Scientist: Which surface does this nanobody cover? Its target is the NifU N-terminal domain-containing protein of the NIF FeS cluster assembly system, from Gammaproteobacteria.

Target: MKLLKNKQHDLYNTTVMDLFYRSRYCENNNKLKGVSIECKKSDVATGSILKLICKTENNKISSARYQVYGCPYLMASAEWLCETVQGKSASQLKKLKIMDLMKILSIPTERKSIILILEDVVDGIRLQL

Starting nanobody: QVQLQESGGGLVQPGGSLRLSCAASGDVFFILRAGWYRQAPGHQRELVAVKRIVGSGVYTESVKGRFTISRDNARKMVYLQMNSLKPEDTAVYYCNARVIIGSGPYAEIYDYWGQGTQVTVSS

Computed backbone of the complex, before any changes:
């Protein structure tokens, strides 16, 4: 009785949170040095969540990792973003052409909102540099 | 269930060429990162080439200019073009890939290894 009731409620919320809180890395290790900054954005309409977690040194991103939940295009975009921001300064982040991902990953036009999520996350990180 | 299957190994003369292929089977949506490693008898497995989403391939020094890694996400294939082969390139070559499995909110990211394919360069 108690387990089934908790399982029904917890499974629904736990499944989404478990999938999101699984960390993904563009690097193989979790050793982060420097000041930690992060930005999380979500889109309720698509059920998408993206968090980018960075360490900074000398006003540049020294390492990055991400947490993501959503469609495969968002997952591939998150991997690309995590690879791309490393070594970048705020001015270099501002110059990123994130819209180019539509062609790079063959993102369908109806999923263009992925680009907006990435732009918002990059802006959130950039403003903390 | 995803499997990586290498092919294209064999015996070749010095200066020759081989193209290794790695087919990803299963419900693979996208290959995010592809790599080739090799292991000669009595040696540790070493990175040969890796290709990420961003940029061209990254290569170990001894193969630069001779080897080219590529991937084809539509066909779920990873390739290693090996030119100007030398006896020291003799090894078992392993495919490694980070892939997205599934097409919806239940998609996942996994790393896989192939079984290996023998490359032998001798006259």
């Amino acid at each position: 009785m108690k387990l089934l009731k908790n399982k029904q409620h917890d499974l629904y919320n736990t499944t989404v949170m478990d999938l999101f809180y699984r960390s993904r890395y563009c690097e193989n290790n979790n050793k982060l040095k420097g000041v930690s900054i992060e930005c999380k954005k979500s889109d309720v309409a698509t059920g998408s969540i993206l968090k980018l977690i960075c360490k900074t040194e000398n006003n540049k991103i020294s390492s990055a990792r991400y947490q993501v939940y959503g469609c495969p295009y968002l997952m591939a975009s998150a991997e690309w973003l995590c690879e791309t921001v490393q070594g970048k300064s705020a001015s270099q982040l501002k110059k990123l052409k994130i819209m180019d991902l539509m062609k790079i990953l063959s993102i369908p036009t109806e999923r263009k909102s992925i680009i907006l999520i990435l732009e918002d996350v990059v802006d959130g990180i950039r403003l903390q540099l | 269930q995803v499997q990586l299957q290498e092919s294209g190994g064999g015996l070749v003369q010095p200066g020759g060429s081989l193209r290794l292929s790695c087919a990803a089977s299963g419900d693979v949506f996208f290959i995010l990162r592809a790599g080739w490693y090799r292991q000669a008898p009595g040696h540790q497995r070493e990175l040969v080439a890796v290709k990420r989403i961003v940029g061209s391939g990254v290569y170990t020094e001894s193969v630069k200019g001779r080897f080219t890694i590529s991937r084809d996400n539509a066909r779920k294939m990873v390739y290693l073009q090996m030119n100007s082969l030398k006896p020291e390139d003799t090894a078992v070559y392993y495919c490694n890939a980070r892939v997205i499995i599934g097409s919806g909110p239940y998609a996942e990211i996994y790393d896989y290894w192939g079984q290996g394919t023998q490359v032998t360069v001798s006259s």

Colleague: Mainly a helical face running from target P72 to E83, plus nearby L105, numbering each chain sequentially rather than by an antibody scheme. Every structure and binding verdict here is computed, not measured.

Scientist: With that design as the template, is S103M+A107I harmful or helpful?

Colleague: Very harmful, by prediction. In CDR3, binder S103 grazes target P72, while A107 rests against P72 and M75. With both enlarged, no reliable pose emerges, perhaps through crowding.

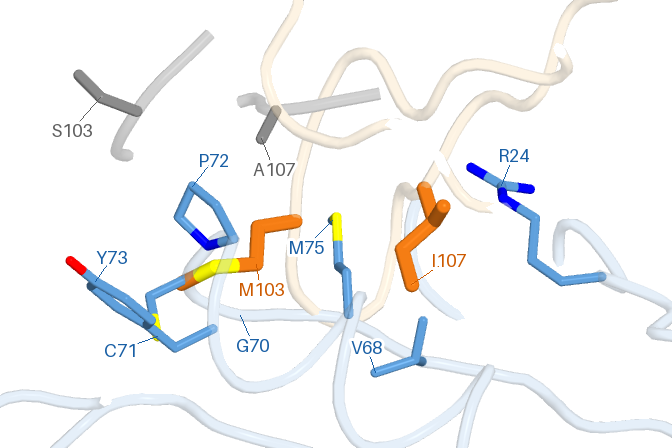
S103M+A107I overlaid on the template pose near P72 and M75, with old side chains gray, new ones orange and target residues blue. These views use one predicted model apiece and draw its polar contacts as dashes; a bond that most other predictions lack is treated as absent in the text.

Scientist: Would you expect A107I alone to destabilise the complex?

Colleague: Yes, severely: the predicted pose is again uncertain, so this mutation suffices. Branched isoleucine probably cannot fit where alanine's methyl meets target P72 and M75.

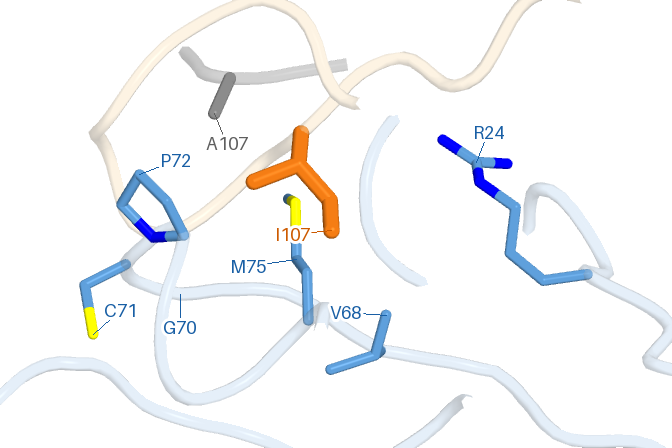
A107I overlaid on the template pose near target G70, P72 and M75.

Scientist: Does R52G+G55R+Y106P tend to improve or spoil binding?

Colleague: It improves predicted binding and becomes the template. In CDR2, position 52 mostly releases target E83, while R55 reaches Q86. In CDR3, P106 lies against target Y69, where tyrosine had no stable contact. Binder P105 also meets C71, and A107 gains a backbone hydrogen bond with G70. Proline may brace the loop, but the credit is shared.

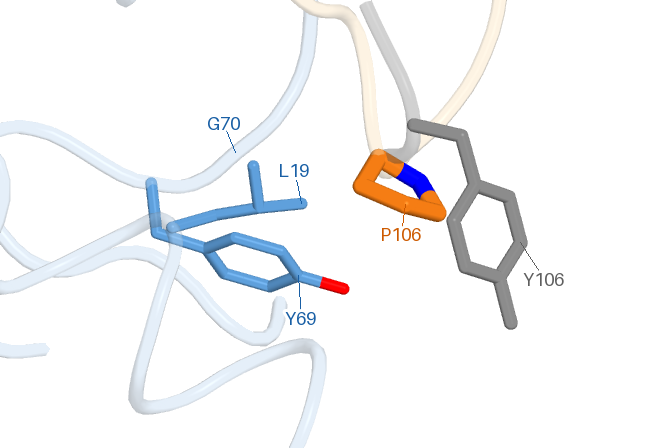
Y106P with target L19, Y69 and G70.

Scientist: Rank F29Y+I53N+A107G against the template.

Colleague: The template is predicted to bind far more strongly. The mutant sits differently: binder 29 leaves target P72 and Y73, 53 leaves E79, W80 and E83, and G107 only skims G70. Reduced hydrophobic packing is a plausible cause.

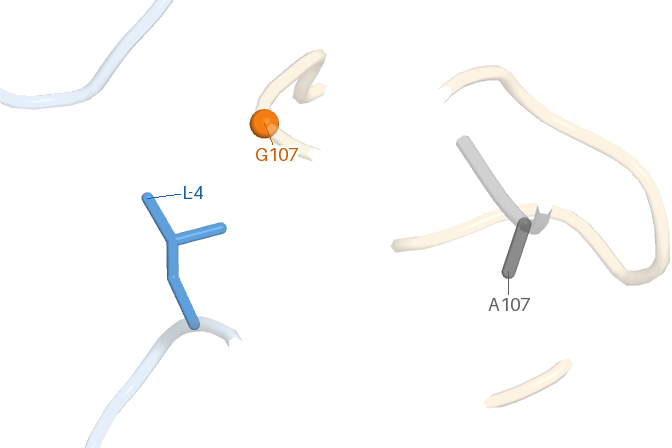
A107G near target L4, with the template overlaid on the mutant's pose.

Scientist: Does G52R+G102K+I109N help or harm?

Colleague: The prediction is serious harm, with no dependable pose. Binder G52 and G102 only brush target E83 and P72, and I109 leans on M75. Those modest contacts don't identify a culprit.

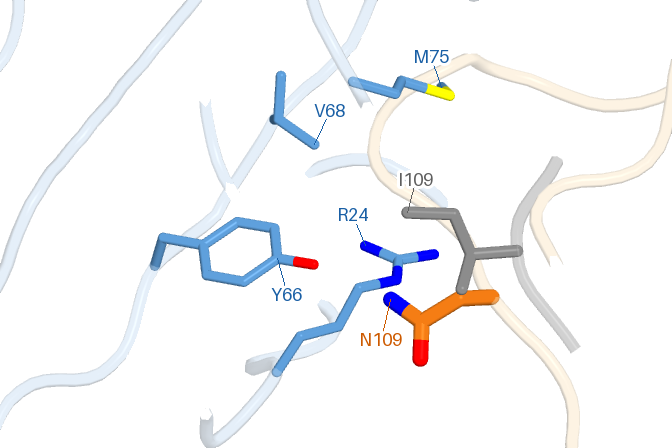
I109N overlaid on the template pose near target R24 and M75.

Scientist: Should F30Y+E108Y destabilise the complex?

Colleague: Yes, greatly; the prediction cannot place the binder confidently. Its CDR1 F30 covers target A76 and L105, a nonpolar patch that may resist a hydroxyl. But E108, at the fringe near target L19 and M75, changes too.

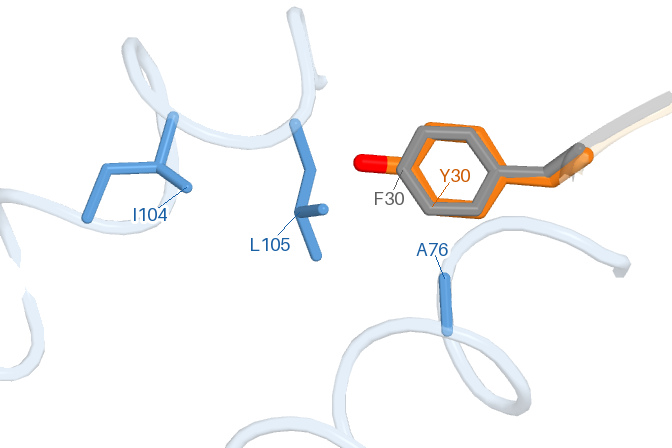
F30Y overlaid on the template pose near target A76, I104 and L105.

Scientist: Is binding improved or spoiled by E108K?

Colleague: Spoiled, in the prediction. Binder K108 still grazes target M75 but leaves L19, while R55 gains packing and a backbone hydrogen bond with E83. The charge reversal may matter, but the contacts don't explain the decline.

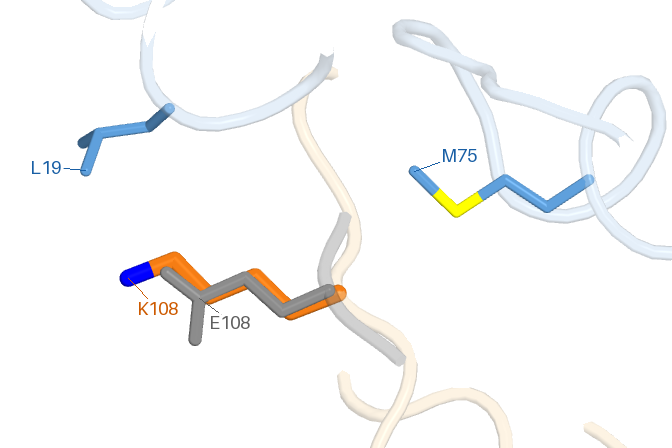
E108K with target L19 and M75.

Scientist: Which binds more strongly, S103P+A107P or the template?

Colleague: The template, as modelled. Binder 103 stays at the edge of target P72, and P107 still meets P72 and M75, but the G70 hydrogen bond disappears, possibly because proline lacks a backbone NH. The pose shifts, parting binder P105 from C71 and P106 from Y69.

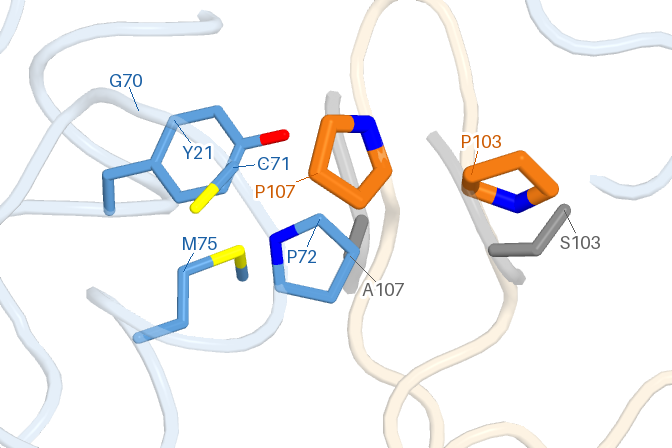
S103P+A107P with target G70, P72 and M75.

Scientist: Is I53F+V54K+E108W helpful or harmful?

Colleague: Predicted to be very harmful. Binder I53 and V54 normally press on target W80 and hydrogen-bond to E83 through their backbones. Here the pose changes: F53 meets Y21, K54 has no lasting partner, and W108 lies against I49 and Q67 through Y69. These contacts apparently cannot replace the CDR2 grip.

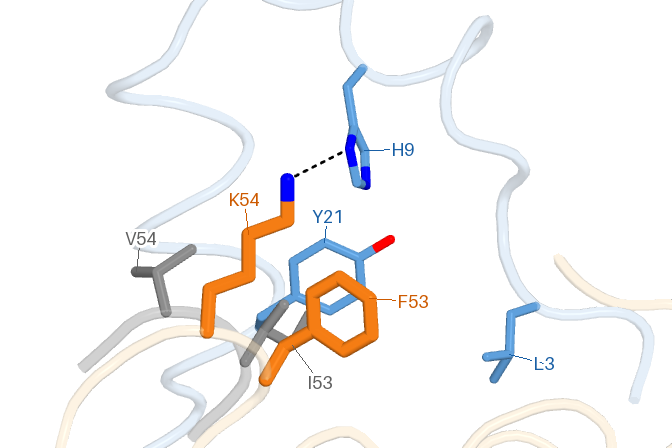
I53F+V54K near target L3, H9 and Y21, with the template overlaid on the mutant's pose.

Scientist: Would I53T+G102S leave the complex less stable?

Colleague: Much less, by prediction, with no convincing pose. Smaller, polar threonine may poorly replace binder I53 against target E79 and W80, though the serine near P72 could contribute.

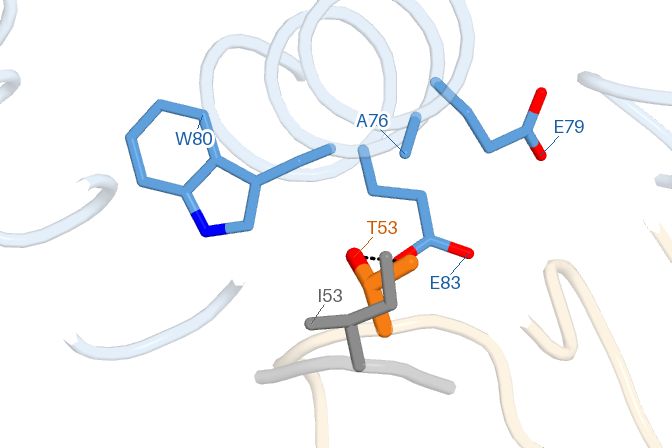
I53T with target A76, E79, W80 and E83.

Scientist: What does R33K+R98E do to binding?

Colleague: It badly spoils predicted binding, leaving the pose unresolved. Binder R33 only skirts target C26, E27 and E79, but R98 forms a salt bridge with E79. Glutamate would put like charges together, the likelier problem.

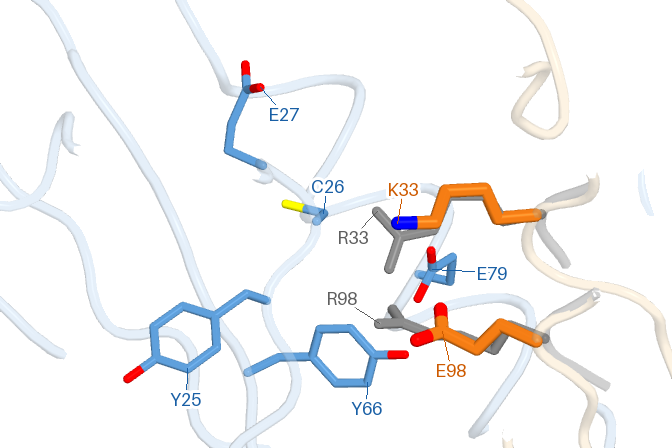
R33K+R98E overlaid on the template pose near target Y25, E27 and E79.

Scientist: How does I53F+A107K rank against the template?

Colleague: Far below it in predicted binding, without a trustworthy pose. Both binder positions gain bulk, 53 against target E79 and W80, 107 against P72 and M75. Either could be overfilled.

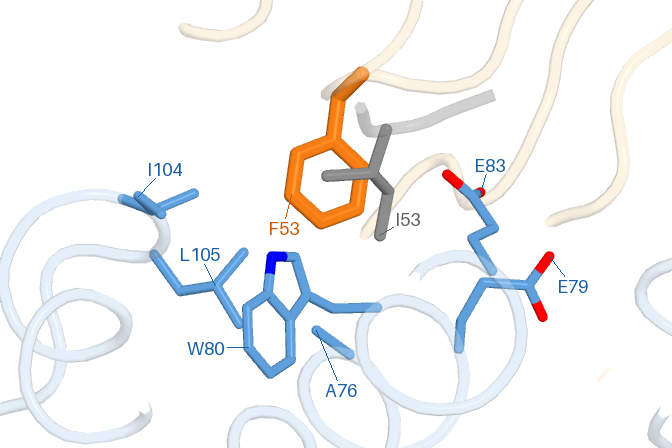
I53F overlaid on the template pose near target E79, W80 and L105.

Scientist: Is I109S harmful or helpful?

Colleague: Helpful, by prediction, so it joins the template. Serine only grazes target M75, where isoleucine packed. The pose shifts: binder P105 loses its packing on C71, while R55 settles against E83 with a backbone hydrogen bond. A smaller residue may allow better seating, though E108K gains the same R55 contacts without benefit.

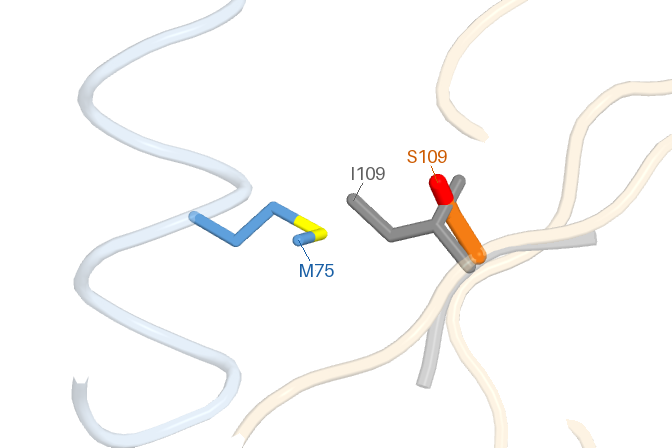
I109S near target M75, with the template overlaid on the mutant's pose.

Scientist: Would you expect I101V+P105Y to destabilise the complex?

Colleague: No, it is predicted to stabilise it, and both mutations carry forward. Binder 101 has no steady contact either way. Where P105 skimmed target G70 and C71, tyrosine covers Y69, G70 and C71 and hydrogen-bonds to the backbone of T46 and G47. The pose shifts, and V54 stops packing on E83. Tyrosine's ring and hydroxyl probably explain the gain, though it isn't isolated.

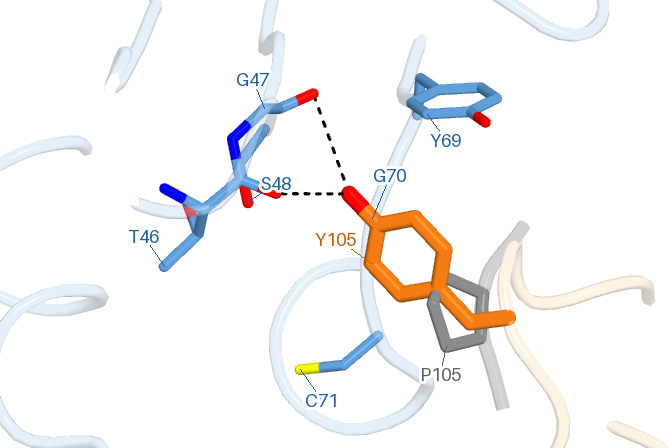
P105Y with target T46, G47, Y69, G70 and C71.

Scientist: Does F29Y+F30W+I100Q improve binding or spoil it?

Colleague: It spoils predicted binding severely, and no clear pose remains. Binder F29 covers target P72 and Y73, F30 covers A76 and L105, and I100 covers P72, M75 and A76. Added bulk and polarity probably disrupt this hydrophobic core.

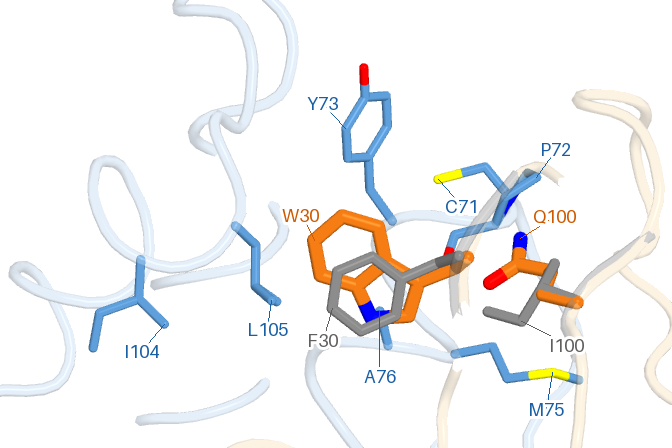
F30W+I100Q overlaid on the template pose near target P72, M75, A76 and L105.

Scientist: Rank G52R+R55G+Y105P against the template.

Colleague: The template is predicted to be stronger. In a shifted pose, binder R52 gains a salt bridge with target E83 and a hydrogen bond to S23's backbone. But G55 gives up E83 and Q86, and P105 keeps only slight contact with G70 and C71. The losses seem to outweigh the gains.

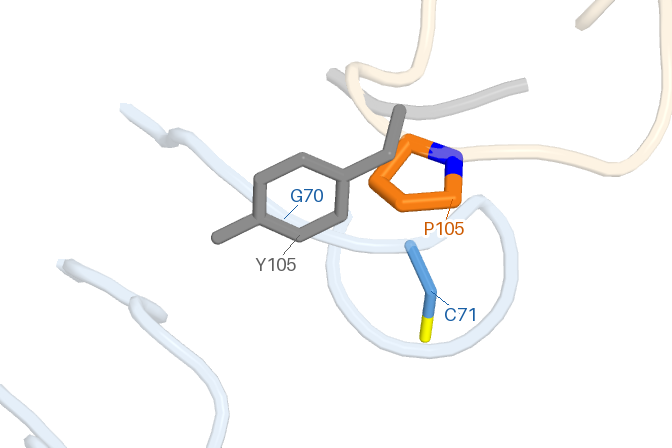
Y105P near target G70 and C71, with the template overlaid on the mutant's pose.

Scientist: Which design is best overall?

Colleague: The one carrying R52G+G55R+I101V+P105Y+Y106P+I109S, predicted to bind far better than the start, with a confidently modelled interface.

Final nanobody: QVQLQESGGGLVQPGGSLRLSCAASGDVFFILRAGWYRQAPGHQRELVAVKGIVRSGVYTESVKGRFTISRDNARKMVYLQMNSLKPEDTAVYYCNARVIVGSGYPAESYDYWGQGTQVTVSS

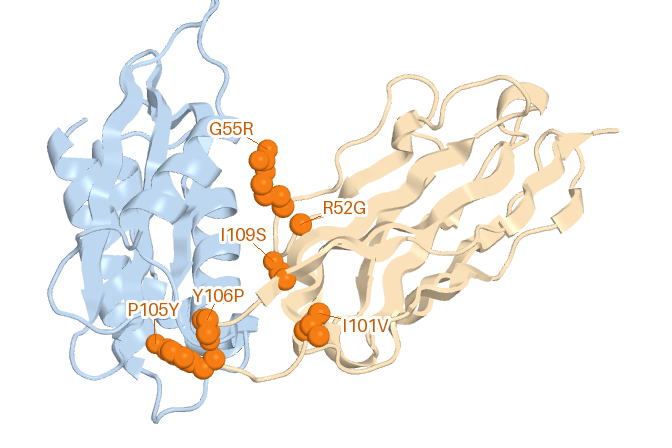
The final complex, target pale blue and binder pale orange, with side chains that differ from the start as orange spheres.

Scientist: So what does this target want?

Colleague: The predictions favor hydrophobic binder residues along its helical face: F29, F30, L32 and I100 around target P72 to E79, and I53 and V54 against W80. CDR2 backbone bonds hold target E83, with binder R55 reaching Q86. In CDR3, they favor Y105 and P106 against target Y69 and its neighbours, a small A107 bonding to G70's backbone, and serine over isoleucine at 109.

They argue against isoleucine at 107 and lysine at 108, each tested alone. Less certainly, because the mutations come in groups, they disfavor other replacements at 107, an acid at 98, and extra bulk or polarity at 29, 30, 53, 54 and 100.